How does a binder hold a surface that is greasy in some places and charged in others? The site on this target, the guanosine-3',5'-bis(diphosphate) 3'-pyrophosphohydrolase MESH1, poses that problem: its helices present leucines beside lysines and arginine, and an adjoining loop carries an aspartate. Burying the leucines risks stripping water from their charged neighbours. Every structure and outcome here comes from computation, and none from measurement.

The target: MGSEAAALLEAADFAAGKHKGQRRKDPEGTPFINHPIGVARILAHEAGVTDIVVLQAALLHDTVEDTDTTFSEIEERFGEEVRHVVEEVTDDKALPKMERKRLQIERAPGSSPRAKLVKLADKLYNLRDLNRCTPQG

The starting nanobody: EVQLLESGGGLVQPGGSLRLSCAASGRTSNIVIMAWFRQAPGKERELVSEIILGRETNYADSVKGRFTISRDNSKNTLYLQMNSLKPEDTAVYYCNAYSLTRSRESDYWGQGTLVTVSS

Co-folded model of the target and the binder:
């Protein structure tokens, strides 16, 4: 149980606290924390990614977007590398309109490799989380 | 360590096609992204296309609809099908593999293959 396990638990604990009381938008209202854990699990178990920066960023990737967490708080707690990846993957709509336009210009197409991994795992989780639904009358 | 070997470059007329190949050998199990980059004379090297975790493909705007990236899972070979080639596609094309292990990230590059599009 090396320091990496403690690091993962630290990020998971932080994210769970920040997402406390939040729910997914599915009909069952699944606790939101299941999402970042599921994203990290895809990277670790399915893709074989062991990089602690990527895994922590996956656990934290919605904290700025969906909670009162700031990038400075992430940098203080988890370091610059993790903060940078979280910043790269934060949804433009969580930011003021002018910041959204600036980031759209600056980010395409040059996301870092770590950010690309987190973004893809996030897409995979969300696609798998969708039910196969017929239109509901 | 990963070795990348490109092939398939050459001289082609505008509107023509070429298929580039990149054979990967060595410790390939930790490769998480494979990509094609190109560098025209006097220009900075730019991303052309990439495959992330063997599942998602992305393309530079300048090549969308004309180029297709793919890989042969059985041969550890990355391909770039280039159709409707234009003089501005003239460049040295490089294969790139990004490897990510527990404590190390590594970028591997091939030596490049020249593509010249000229009438």
């Amino acid at each position: 149980m090396g320091s990496e396990a403690a690091a993962l638990l630290e990020a998971a604990d932080f994210a769970a606290g920040k997402h406390k009381g939040q729910r997914r938008k599915d009909p069952e209202g699944t606790p939101f924390i299941n999402h970042p854990i599921g994203v990290a699990r895809i990277l670790a178990h399915e893709a074989g990614v062991t990089d602690i920066v990527v895994l922590q960023a996956a656990l934290l990737h919605d904290t700025v977007e969906d909670t009162d967490t700031t990038f400075s708080e992430i940098e203080e707690r988890f370091g610059e590398e993790v903060r940078h990846v979280v910043e790269e993957v934060t949804d433009d709509k969580a930011l003021p309109k002018m910041e959204r336009k600036r980031l759209q210009i600056e980010r395409a197409p040059g996301s870092s490799p770590r950010a690309k991994l987190v973004k893809l795992a996030d897409k995979l989780y969300n696609l798998r989380d969708l039910n196969r639904c017929t239109p509901q009358g | 360590e990963v070795q990348l070997l490109e092939s398939g470059g050459g001289l082609v007329q505008p509107g023509g096609s070429l298929r580039l190949s990149c054979a990967a050998s060595g410790r390939t199990s930790n490769i998480v992204i494979m990509a094609w980059f190109r560098q025209a004379p006097g220009k900075e090297r730019e991303l052309v296309s990439e495959i992330i975790l063997g599942r998602e493909t992305n393309y530079a705007d300048s090549v969308k609809g004309r180029f297709t990236i793919s890989r042969d899972n059985s041969k550890n070979t990355l391909y770039l099908q280039m159709n409707s080639l234009k003089p501005e596609d003239t460049a040295v094309y490089y294969c790139n593999a990004y490897s990510l292990t527990r404590s190390r990230e590594s970028d591997y590059w091939g030596q490049g293959t020249l593509v010249t599009v000229s009438s």

Numbering runs sequentially along each chain, without an antibody scheme. The binder's CDR1 and CDR2 loops lie against the target helix that bears Leu117 and Leu120, while CDR3 reaches toward the target's Asp51 and Arg114. Each variant makes one edit to the binder and is compared with the working design, the best so far.

Can you tell me whether glutamate 105 to glutamine, in CDR3, compromises binding?

Prediction: No, binding is intact. Glu105 forms a salt bridge with the target's Arg114, which the neutral glutamine only grazes. That ion pair seems to contribute little, perhaps because water competes for both charges. The working design stays as it is.

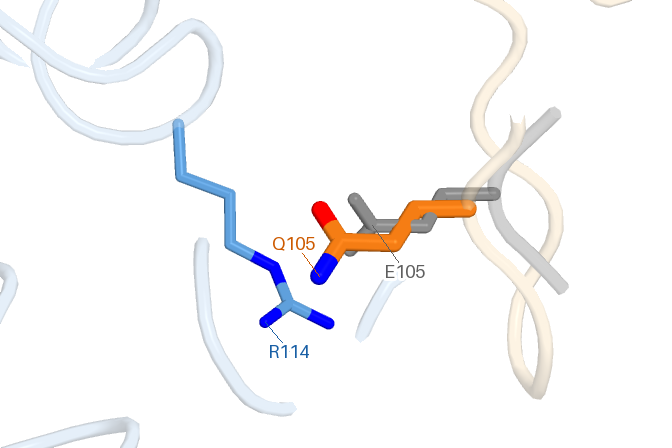
Glutamate 105 to glutamine beside the target's Arg114, with the old side chain gray, the new one orange and target residues blue. Each close-up shows one of several predicted models, with close polar atoms joined by dashes; a bond that most other predictions lack is treated as absent in the text.

True or false: arginine 55 to isoleucine, in CDR2, strengthens modelled binding?

Prediction: True, binding improves. Arg55 rests on the target's Leu124 but holds its positive charge near the target's Arg128. Isoleucine only brushes Leu120 and Leu124 there, and the binder's Arg102 slips off the target's Thr50. With so little new contact, relief of charge repulsion is the likely benefit. Ile55 enters the working design.

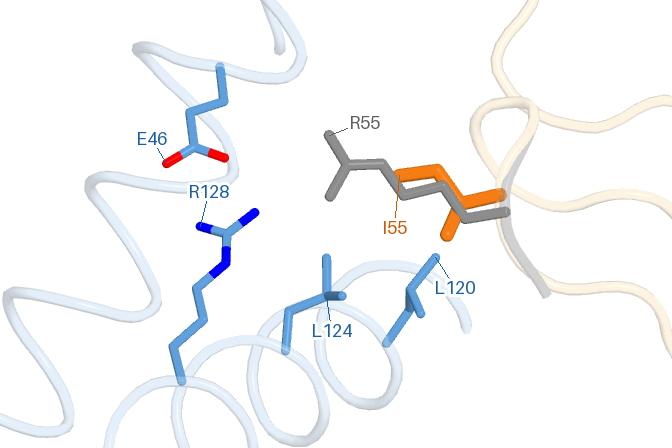
Arginine 55 to isoleucine, with the target's Glu46, Leu120, Leu124 and Arg128.

With Ile55 in place, would glutamate 105 to glutamine hurt how this binder sticks?

Prediction: No, likely no real effect. Glu105 now lies against the target's Arg114 as well as pairing with its charge. Glutamine, nearly the same shape, keeps the contact without the salt bridge, so the charge again looks dispensable. The edit is not carried forward.

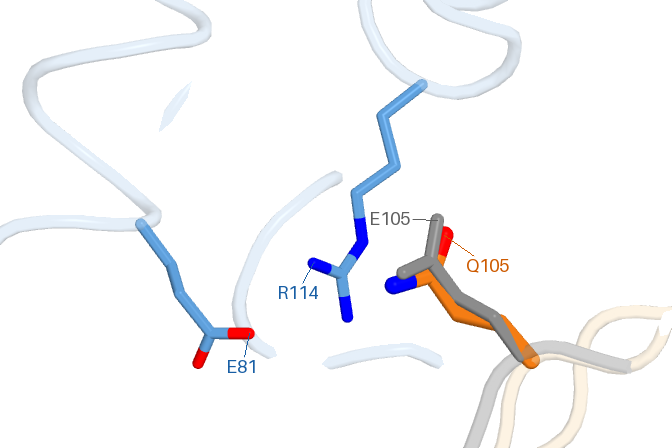
Glutamate 105 to glutamine, with the target's Glu81 and Arg114.

How do you evaluate leucine 100 to phenylalanine, in CDR3: better binder, worse binder, or equivalent?

Prediction: Worse binder. Leu100 sits against the target's Asp51. The ring reaches further, adding the target's Val54, Arg114 and Leu117, but the binder's Arg102 loses its salt bridge to the target's Glu4. The extra bulk may be bought by shifting the rest of the loop. Leu100 stays.

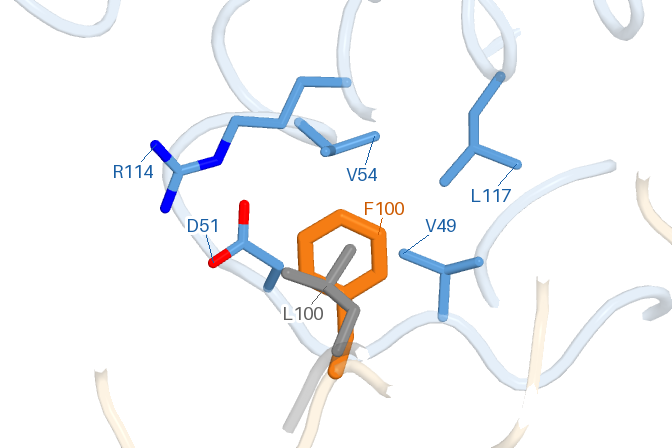
Leucine 100 to phenylalanine among the target's Val49, Asp51, Val54, Arg114 and Leu117.

Can you tell me whether arginine 104 to tyrosine, in CDR3, compromises binding?

Prediction: Yes, binding is compromised. Arg104 makes only glancing contact with the target's Asp51, and tyrosine finds no lasting partner, although the binder's Ile55 settles onto the target's Leu124. These contacts hardly explain the loss; a longer-range attraction between arginine and aspartate is one possibility. Arg104 is retained.

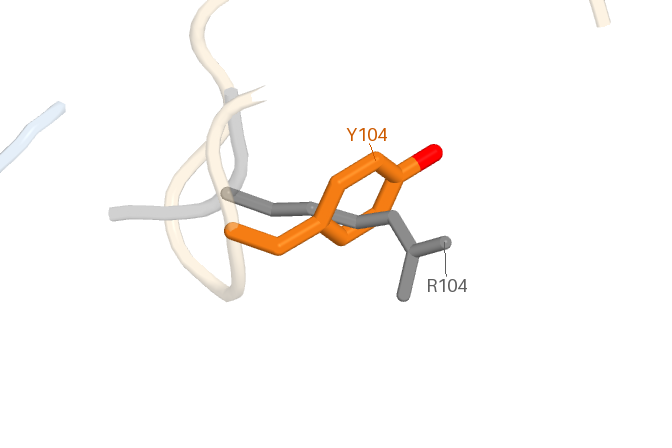
Arginine 104 to tyrosine, with no target residue near enough to be drawn.

True or false: serine 103 to lysine, in CDR3, strengthens modelled binding?

Prediction: False; binding is essentially unchanged. Ser103 hydrogen-bonds to the target's Asp51 through both side chain and backbone, whereas lysine holds no stable contact. Elsewhere, the binder's Ile33 gains contact with the target's Leu117, and its Arg102 with the target's Glu4, which may offset the loss. The working design keeps serine.

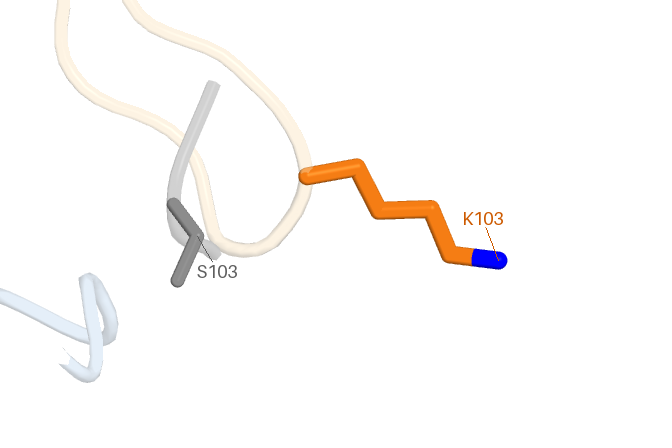
Serine 103 to lysine, with the old binder laid onto the new pose and no target residue near enough to be drawn.

Would glutamate 56 to isoleucine, in CDR2, hurt how this binder sticks?

Prediction: Yes, it should hurt badly. Glu56 does double duty, leaning on the target's Leu120 while its carboxylate pairs with the target's Lys123. Isoleucine preserves only the nonpolar contact, and renewed contact between the binder's Arg102 and the target's Thr50 does not compensate. This salt bridge appears to matter greatly, so Glu56 remains.

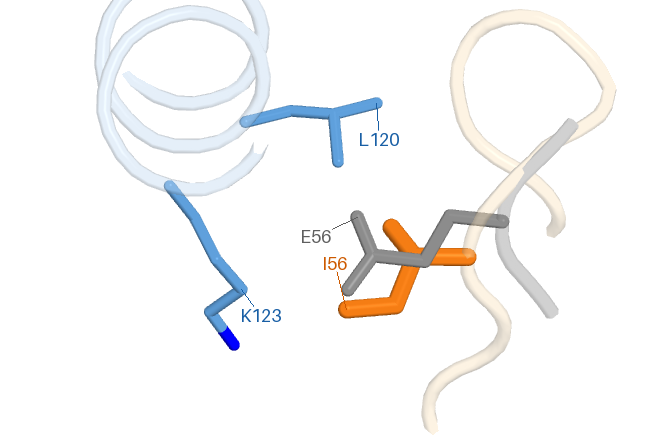
Glutamate 56 to isoleucine beside the target's Leu120 and Lys123.

How do you evaluate tyrosine 98 to histidine, at the base of CDR3: better, worse, or equivalent?

Prediction: Equivalent. Both side chains rest on the target's Pro113. Flat aromatic rings often sit well against proline, and the smaller histidine ring apparently serves as well as tyrosine's. With nothing gained, the working design is unchanged.

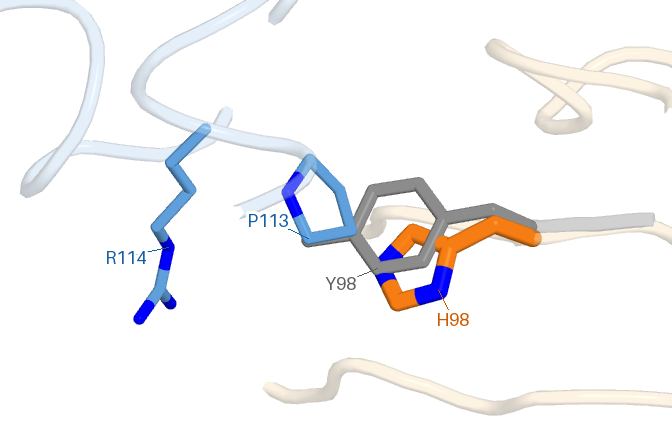
Tyrosine 98 to histidine, with the target's Pro113 and Arg114.

Can you tell me whether glutamate 105 to tyrosine compromises binding?

Prediction: Yes, binding suffers. Tyrosine stays against the target's Arg114 but gives up the salt bridge. Glutamine gives up the same bridge without penalty, so lost charge alone is an unlikely explanation. The bulky, rigid ring may fit less well than a slender polar chain. Glu105 is kept.

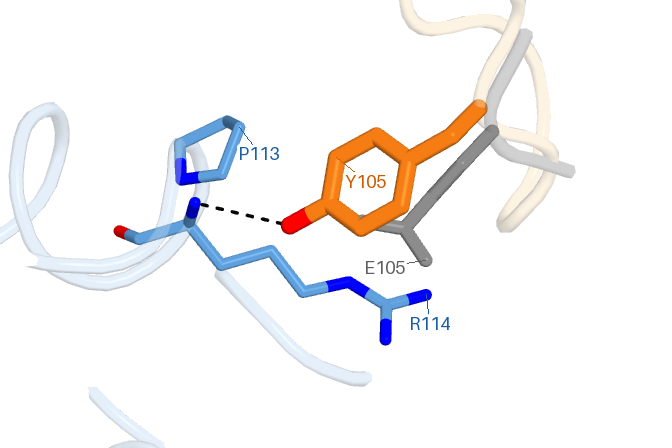
Glutamate 105 to tyrosine, with the target's Pro113 and Arg114.

True or false: glutamate 50 to glutamine, at the start of CDR2, strengthens modelled binding?

Prediction: False; binding gets weaker. The binder's Glu50 lies along the target's Lys116 and forms a salt bridge with it. Glutamine keeps the contact and offers a hydrogen bond instead. Because shape hardly changes, the charge itself seems to count here, unlike at position 105. Glutamate stays.

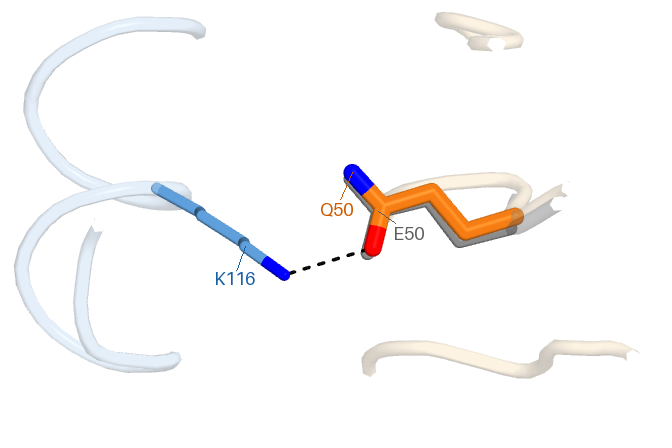
Glutamate 50 to glutamine beside the target's Lys116.

Would tyrosine 98 to methionine hurt how this binder sticks?

Prediction: Yes, it is expected to hurt. Methionine still meets the target's Pro113, so the contacts alone do not explain the drop. Since histidine is tolerated, a reasonable inference is that this position prefers a flat ring to a flexible chain. Tyr98 remains.

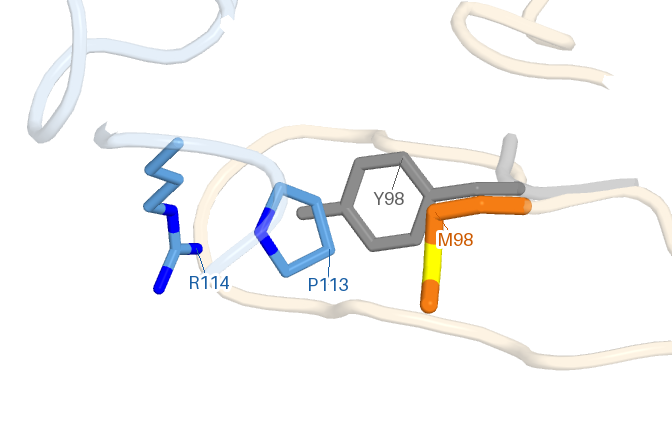
Tyrosine 98 to methionine, with the target's Pro113 and Arg114.

How do you evaluate arginine 102 to glycine, in CDR3: better, worse, or equivalent?

Prediction: Better binder. Arg102 makes a salt bridge with the target's Glu4 and a hydrogen bond involving backbone with its Thr50. Glycine gives these up and bonds backbone to backbone with the target's Asp51, while the binder's Ser103 gains a hydrogen bond to the backbone of the target's Ile52. Glycine can adopt backbone angles that other residues resist, which may let CDR3 nestle closer. Gly102 joins Ile55 in the working design.

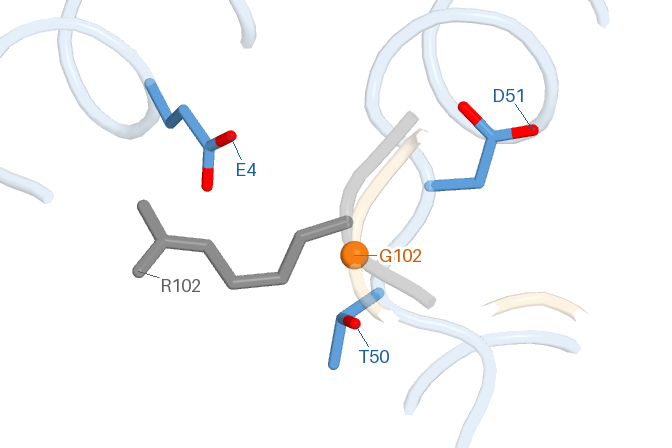
Arginine 102 to glycine, with the target's Glu4, Thr50 and Asp51.

Can you tell me whether leucine 100 to methionine compromises binding?

Prediction: Yes, binding is weakened. Methionine keeps leucine's contact with the target's Asp51 and adds its Val54. However, the binder's Ser103 loses its hydrogen bonds to the target's Ile52 and Arg114, and Glu105 no longer lies against that arginine. As with phenylalanine, a longer reach seems to unsettle the neighbouring residues. Leu100 is retained.

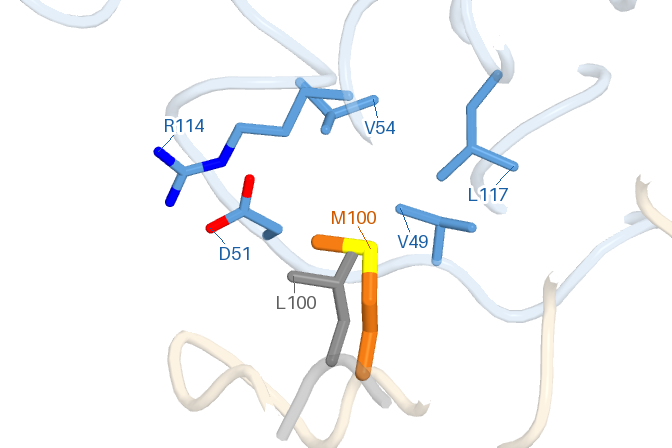
Leucine 100 to methionine among the target's Val49, Asp51, Val54, Arg114 and Leu117.

True or false: leucine 53 to valine, in CDR2, strengthens modelled binding?

Prediction: False; binding gets much weaker. Leu53 fills a nonpolar patch formed by the target's Ala47, Leu117 and Leu120. With valine, the complex cannot be modelled reliably, so its contacts are unknown. Valine is shorter and branches nearer the backbone, and plausibly fails to span the patch. Leu53 stays.

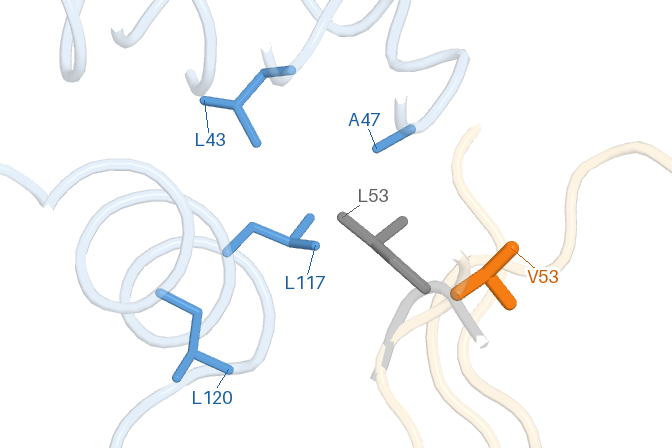
Leucine 53 to valine, with the target's Leu43, Ala47, Leu117 and Leu120.

Would serine 103 to aspartate hurt how this binder sticks?

Prediction: Yes, it should hurt a great deal. Ser103 now nestles against the target's Asp51 and hydrogen-bonds with it, with the backbone of the target's Ile52 and with its Arg114. Aspartate only skims Asp51 and Arg114, and the binder's Glu105 loses its close fit against that arginine. Lysine is tolerated in the earlier, Arg102 design despite losing hydrogen bonds, so the likely trouble is a negative charge beside Asp51, perhaps worsened by the snugger loop. Serine is kept.

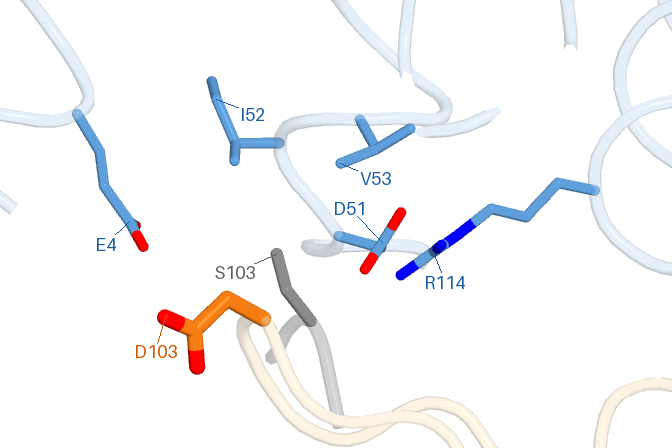
Serine 103 to aspartate, with the target's Glu4, Asp51, Ile52, Val53 and Arg114.

The best design overall carries arginine 55 to isoleucine and arginine 102 to glycine. It is predicted to bind far better than the starting nanobody, with a confidently modelled interface.

Its sequence: EVQLLESGGGLVQPGGSLRLSCAASGRTSNIVIMAWFRQAPGKERELVSEIILGIETNYADSVKGRFTISRDNSKNTLYLQMNSLKPEDTAVYYCNAYSLTGSRESDYWGQGTLVTVSS

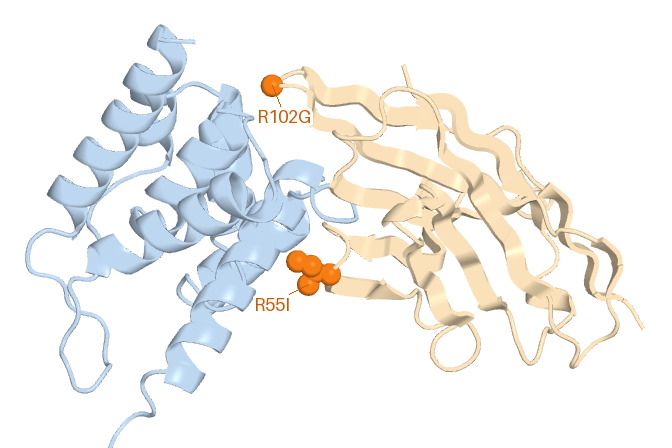
The whole final complex, with the target pale blue, the binder pale orange and the side chains that differ from the start as orange spheres.

So what does this target want from a binder? The predictions favor a nonpolar centre flanked by matched charges. The binder's Leu53 covers the target's Ala47, Leu117 and Leu120, supported by its Val32, Ile33 and Ile52, which are untested. The binder's positions 50 and 56 do best as glutamates, pairing with the target's Lys116 and Lys123, while position 55, near the target's Arg128, prefers an uncharged, nonpolar side chain.

In CDR3, the predictions favor a ring at 98 against the target's Pro113, leucine at 100, glycine at 102 for a backbone bond to the target's Asp51, serine at 103 for hydrogen bonding and arginine at 104. Position 105 accepts glutamate or glutamine. They argue against shortening the binder's Leu53, removing either CDR2 salt bridge, enlarging positions 100 or 105, and placing like charge beside the target's Asp51 or Arg128.